The target is a DUF4304 domain-containing protein from an unclassified Rhizobium: MTADRDIVLDAVTEEARANGYKPVGKVYFYKEHPEVICVLNLQRSAWGPQHYLNAGVTFTRLATSKRPKFSGLHILWRADSLVLGERKSALSKALDLEVAMNDAERHRAIREETFRHAFAHLAECANEAKSLELAERIGAAVKQAVFAHKETENADSH

The starting design is an 82-residue minibinder: SEEEIDEKLDDLENDILFKGIEAEKKGKDSSLYNKLVEQFEKVFDSPDKKEELKNLIKLAKKFNVEGDKDIKKLIKLLEEML

This is the structural model for those sequences.
Amino acid sequence: MTADRDIVLDAVTEEARANGYKPVGKVYFYKEHPEVICVLNLQRSAWGPQHYLNAGVTFTRLATSKRPKFSGLHILWRADSLVLGERKSALSKALDLEVAMNDAERHRAIREETFRHAFAHLAECANEAKSLELAERIGAAVKQAVFAHKETENADSH
Amino acid sequence: SEEEIDEKLDDLENDILFKGIEAEKKGKDSSLYNKLVEQFEKVFDSPDKKEELKNLIKLAKKFNVEGDKDIKKLIKLLEEML
């Protein structure tokens, strides 16, 4: 539903701007550093009236675009799914329009939880090494391409 | 609209991408999901998106030998975009 998505998008967009991210299109948000590009993507589920917050980084030495799609990132995670367990996370609840919540409460929850589980982590990703340290700590997916190019760099460091 | 179609394709690709990531975390086979993501990328890169979308649908049908409910829904949603 378009109106319900706008409420979620508005909260995510406000928090992204507060963290220095630039929106490109409607659902992608970017912040550039010399070695990495930090990305947030708001995704609508194909399986119901809920949303996901996809976060990650691309390494500029490997990037083919300054505006990669989420599938093109080298470190990836889903902010609303970082906590594994029986209970739905606070972020996942706020992103799910079937969960009863007034608009002010939903807006606040989305902003707070998007910061906690996406932008706070992304703020640690100022370079390749810090991004890999974060990925290990939170269990983010890391593409193998990162390691192939890393071996080339090591060979040059004689 | 073309923008709405691209957004839906991106959303669907990301669903499949994370199914592959979740499968790997559980020690399960992720190869179908990885192949589907590769074919999604060909759709985005193609000057003839409808032709590559047909190839994506064919691939999903060919490899969904166990009748996965989520892949069946993916196929239906993709066919509606043609």

The target's site spans strands carrying Y28, N41, Q43, N54 and L76 to R78, along with helical F70 and S71 and loop residues including K26, A46, W47, K69 and G139. The binder lays helix 1 across this surface, supported by helices 2 and 4. All structures and outcomes here are computed rather than measured, with changes in binding reflecting how a structure prediction model rates each variant's interface.

## Round 1

What happens when the binder takes D to W at position 10 and D to K at position 11?

Predicted affinity falls sharply, so the starting design remains the parent sequence. Originally, binder D10 hydrogen-bonds to target Y28, and binder D11 uses its backbone to bond to target Q43. The variant cannot be placed reliably on the target, leaving bulk and reversed charge as possible but unconfirmed causes.

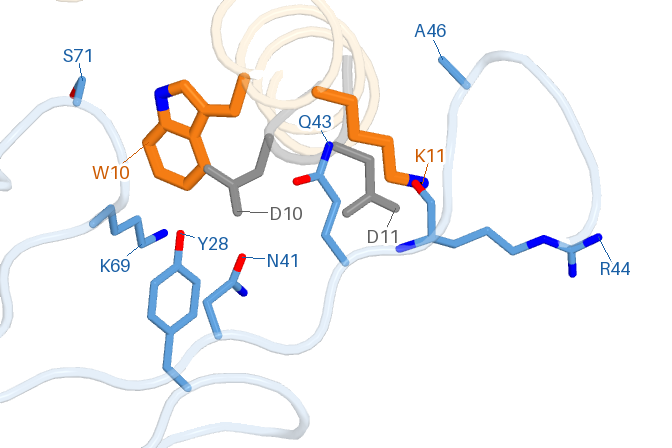
D to W at position 10 and D to K at position 11 near target Y28 and Q43, with old side chains gray, new ones orange and target residues blue. These views use one predicted model apiece and draw its polar contacts as dashes; some don't hold up in repeat predictions, and the text doesn't count them.

## Round 2

How does the binder fare with D to F at position 10 and F to M at position 18?

Predicted binding is about the same, and neither mutation is kept. Position 10 trades its hydrogen bond to target Y28 for packing against target K69. Methionine retains the ring's contacts with target F70 and R78 but not W77. A new salt bridge from binder D15 to target R78 may help offset the losses.

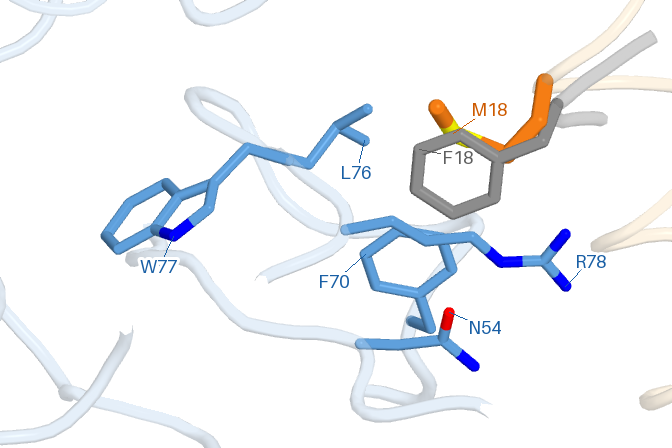
F to M at position 18, beside target F70, W77 and R78.

## Round 3

What follows from N to I at position 14, F to L at 18, I to R at 21 and E to M at 41?

The predicted effect is strongly negative, and the parent sequence stands. Positions 14 and 41 lose their polar bonds to target N41, K69 and S71. Leucine only grazes target F70 and R78, while arginine still meets target A141. Lost bonds and looser packing probably combine, though their shares are unknown.

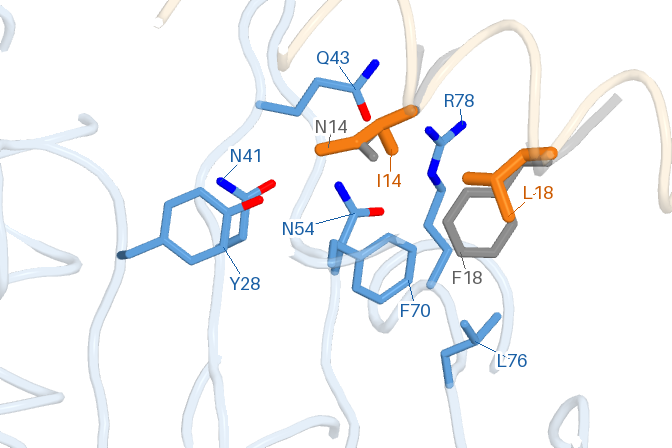
N to I at position 14 and F to L at position 18, with target N41, F70 and R78.

## Round 4

What do E to M at position 13 and D to E at position 15 do?

They are predicted to improve binding, and both enter the parent sequence. Methionine replaces a hydrogen bond to target S71 with packing against target K69 and S71. The longer glutamate gives up a bond to target Q43, keeps those to target W47 and the A46 backbone, and adds packing against A46. Closer packing may explain the gain, but neither mutation is tested alone.

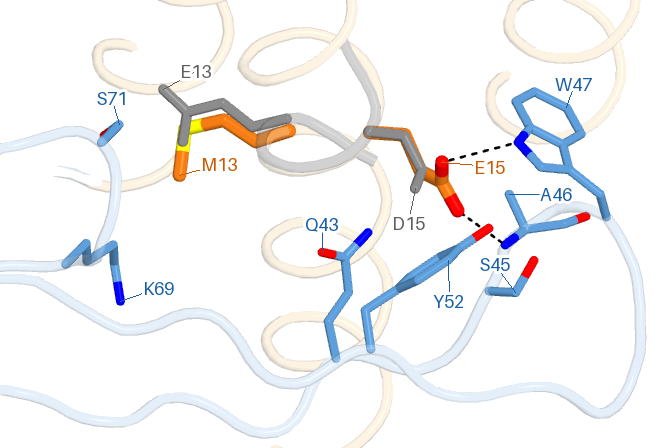
D to E at position 15 and E to M at position 13, with target A46, W47, K69 and S71.

## Round 5

How does binding respond to E to R at position 7 and F to L at position 18?

Predicted affinity falls, so both are dropped. Where glutamate only brushes target K26, arginine reaches target V27 and R44, bringing two positive charges together. Leucine holds target F70 and R78 but loses N54 and W77. Repulsion and the smaller side chain are both plausible costs.

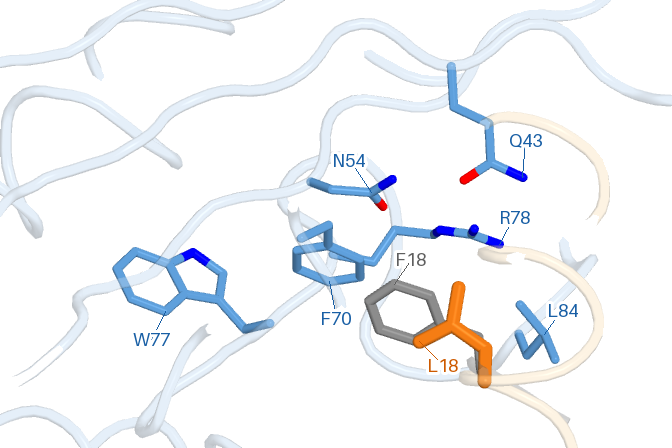
F to L at position 18, among target N54, F70, W77 and R78.

## Round 6

What comes of N to T at position 14 with K to R at position 25?

The pair is predicted to impair binding and is set aside. Arginine preserves lysine's hydrogen bond to the target G139 backbone. Threonine still rests against target Q43 but lacks asparagine's bond to target N41, perhaps because it is too short. Binder E15 also shifts from target A46 to Q43.

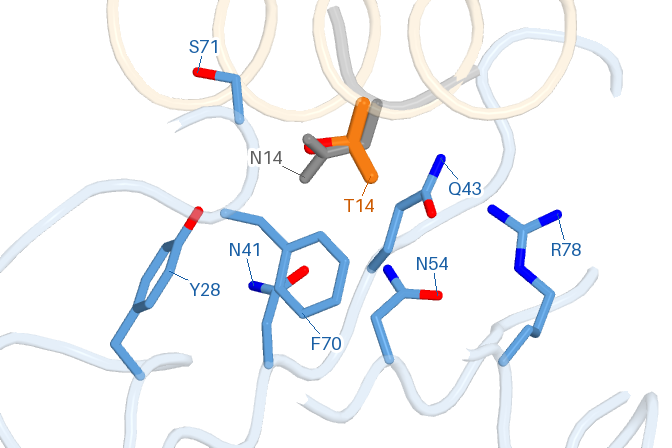
N to T at position 14, near target N41 and Q43.

## Round 7

What about N to H at position 14 and E to Y at position 15?

The predicted effect is negative and large, and neither is retained. In the parent sequence, these residues hydrogen-bond to target N41, A46 and W47. Two rings may fit poorly there, but the model finds no dependable arrangement from which to read new contacts.

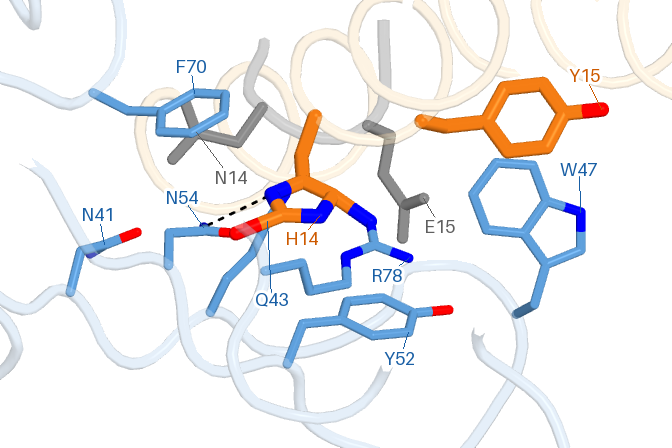
N to H at position 14 and E to Y at position 15, with target N41, Q43 and W47.

## Round 8

What is the effect of E to I at position 7 and F to W at position 18?

Predicted affinity rises, and both are carried forward. Isoleucine turns a glancing contact with target K26 into packing against K26 and V27. Tryptophan keeps phenylalanine's contacts with target F70, W77 and R78, adds L76, and hydrogen-bonds to N54. A broad ring with an NH donor seems suited to this partly polar patch, though isoleucine may share the credit.

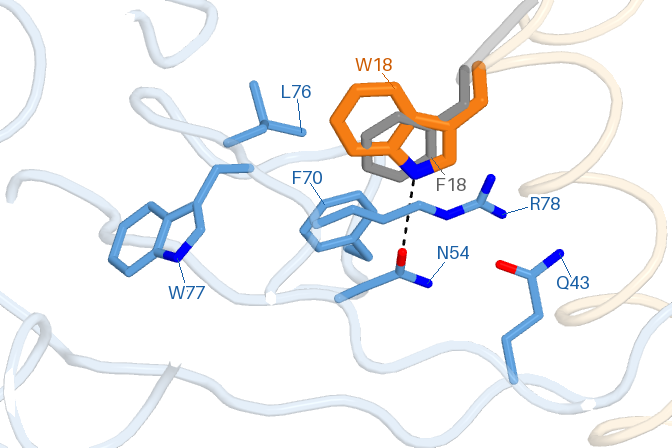
F to W at position 18, among target N54, F70, L76, W77 and R78.

## Round 9

How do D to E at position 10 and L to P at position 17 affect the design?

They are predicted to impair binding severely and are discarded. In the parent sequence, binder D10 bonds to target Y28, and binder L17 lies against target F70 and S71. The variant has no trustworthy placement. Proline probably disrupts helix 1, although the longer acid could also contribute.

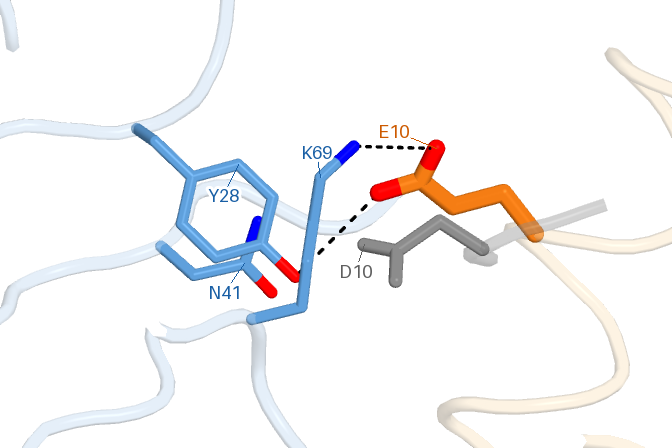
D to E at position 10, near target Y28, N41 and K69.

## Round 10

What results from L to N at position 12 and F to Y at position 44?

Predicted affinity falls steeply, leaving the parent sequence unchanged. Position 12 only skims target A46 either way. Tyrosine loses phenylalanine's packing against target K69, and binder E15 moves from target A46 to Q43. These shifts hardly explain so large a fall; replacing leucine with a polar residue may unsettle the binder's own fold.

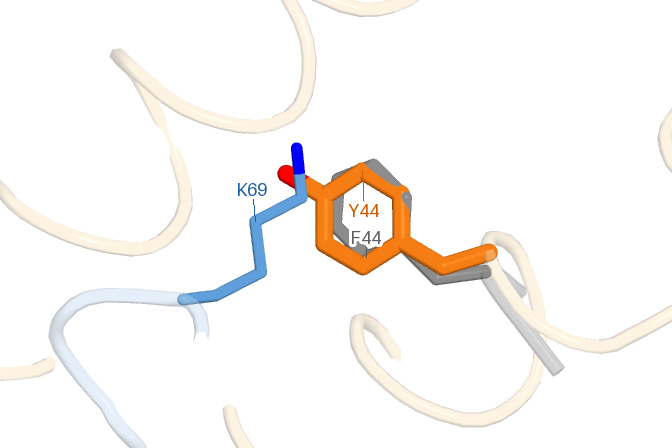
F to Y at position 44, beside target K69.

## Round 11

What happens with K to R at position 25, E to K at 38, K to H at 73 and L to I at 74?

The predicted effect is positive, and all four join the parent sequence. Arginine hydrogen-bonds to the backbone of target G139, which lysine by now only grazes. Histidine keeps the contact with target W47 and adds packing and a backbone bond at target A46, which binder L77 now also meets. Position 38 stays off the interface, and position 74 just brushes target W47. The two new bonds may drive the gain, but neither is isolated.

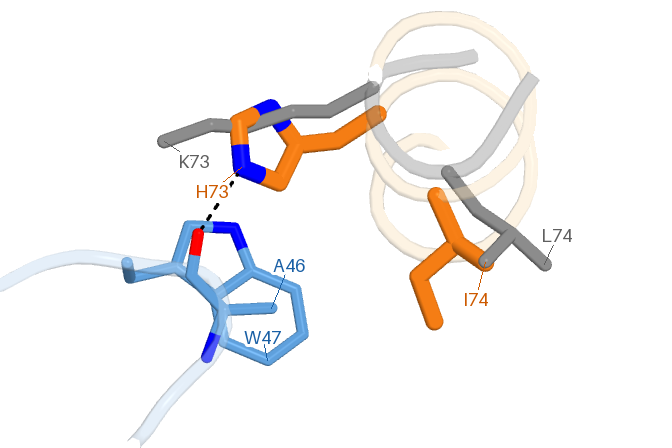
K to H at position 73 and L to I at position 74, beside target A46 and W47.

## Round 12

How does the design fare with E to S at position 15 and F to L at position 44?

Predicted affinity holds roughly level, and the pair is not adopted. Serine bonds to target Q43 in place of glutamate's contacts with target A46 and W47. Leucine loses the packing against target K69, suggesting that this contact is dispensable and does not alone explain round 10.

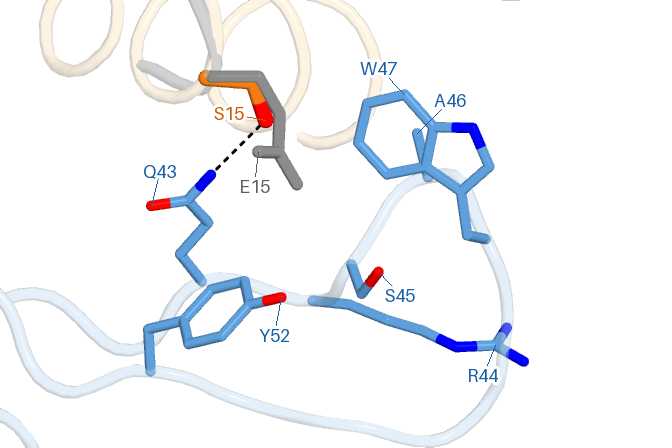
E to S at position 15, near target Q43, A46 and W47.

## Round 13

What do E to D at position 15, L to I at 53, K to E at 69 and K to I at 72 bring?

The predicted effect is essentially neutral, so the parent sequence stays. Aspartate loses packing against target A46 but keeps the backbone bond there, still touches target W47 and adds a bond to target Q43. The other three positions make no lasting target contact before or after. Either acid appears workable at position 15.

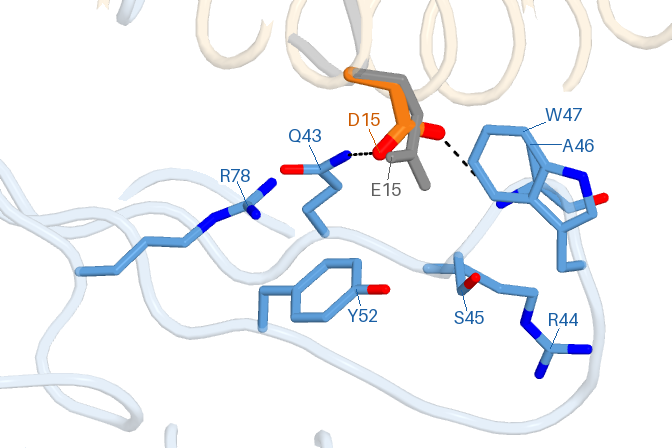
E to D at position 15, with target Q43, A46 and W47.

## Round 14

What follows from E to M at position 3 and K to H at position 26?

Predicted binding is little changed, and neither is kept. Methionine lies against target K26 just as glutamate does, so that contact seems not to need a negative charge. The binder's own position 26 remains outside the interface.

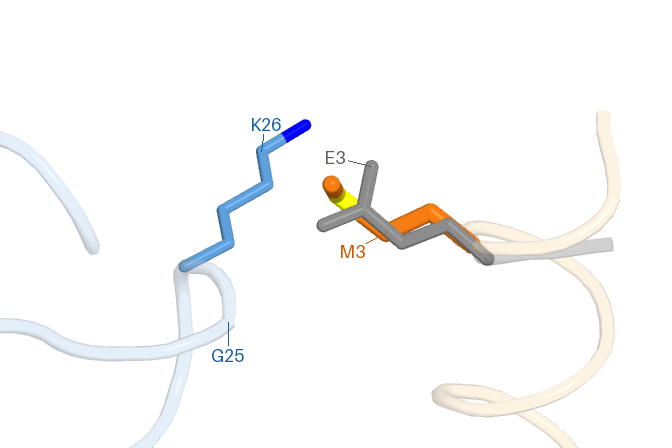
E to M at position 3, beside target G25 and K26.

## Round 15

How does binding respond to D to N at position 11 and D to S at position 70?

Predicted affinity stays about where it is, and the parent sequence is retained. Asparagine repeats aspartate's packing and hydrogen bonds with target Q43 and R44, while serine maintains the contact with target W47. Neither charge appears essential.

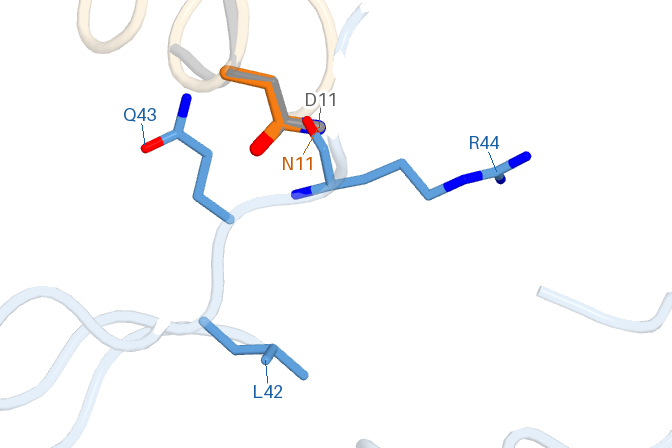
D to N at position 11, alongside target L42, Q43 and R44.

## Round 16

What comes of D to Y at position 10, E to A at 22, V to P at 37 and F to Y at 44?

The set is predicted to impair binding and is dropped. Binder Y10 packs against target Y28 and K69 but loses the hydrogen bond to Y28, while binder Y44 retains only a trace of the K69 contact. Position 22 never engages the target. Proline loses valine's faint contact with target S71 and may distort helix 2, so several causes are possible.

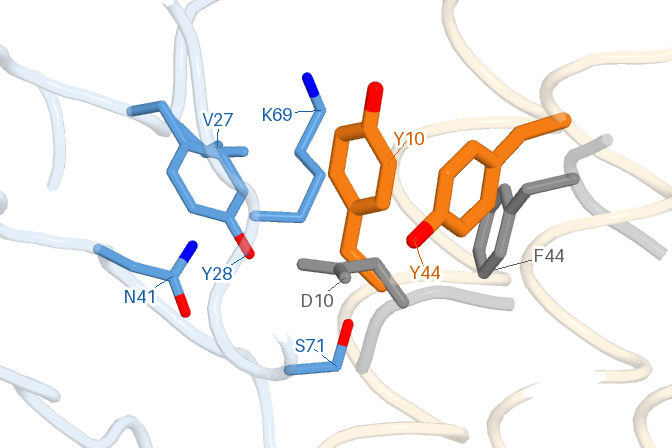
D to Y at position 10 and F to Y at position 44, with target Y28 and K69.

## The resulting design

The best design comes from round 11 and also carries the mutations of rounds 4 and 8. Its interface is confidently modelled, and its predicted binding is far better than that of the starting design.

Its sequence is: SEEEIDIKLDDLMNEILWKGIEAERKGKDSSLYNKLVKQFEKVFDSPDKKEELKNLIKLAKKFNVEGDKDIKHIIKLLEEML

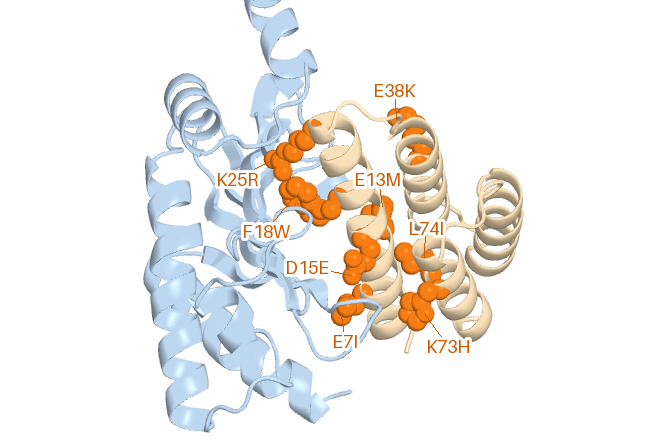
The whole final complex, with the target pale blue, the binder pale orange and side chains that differ from the start as orange spheres.

## What the target wants

The predictions favor an unbroken helix 1 carrying most of the interface, although every preference is inferred from combined mutations. At its center, they favor a large aromatic at position 18, with tryptophan covering target F70, W77 and R78 and bonding to N54. Short polar side chains, binder D10 and N14, supply hydrogen bonds to target Y28 and N41, while binder I7, M13, L17 and I21 provide nonpolar packing.

Toward the edges, the favored design bonds to the target backbone, using binder R25 at target G139 and binder E15 and H73 at target A46, beside W47. Position 15 also tolerates aspartate or serine, and positions 3, 11 and 70 accept the uncharged replacements tried.

The predictions argue against combinations that put proline in helix 1 or 2, replace binder N14, or place leucine at position 18. Arginine at position 7, near target R44, also warrants caution, as do lysine at 11, asparagine at 12 and tyrosine at 15 or 44.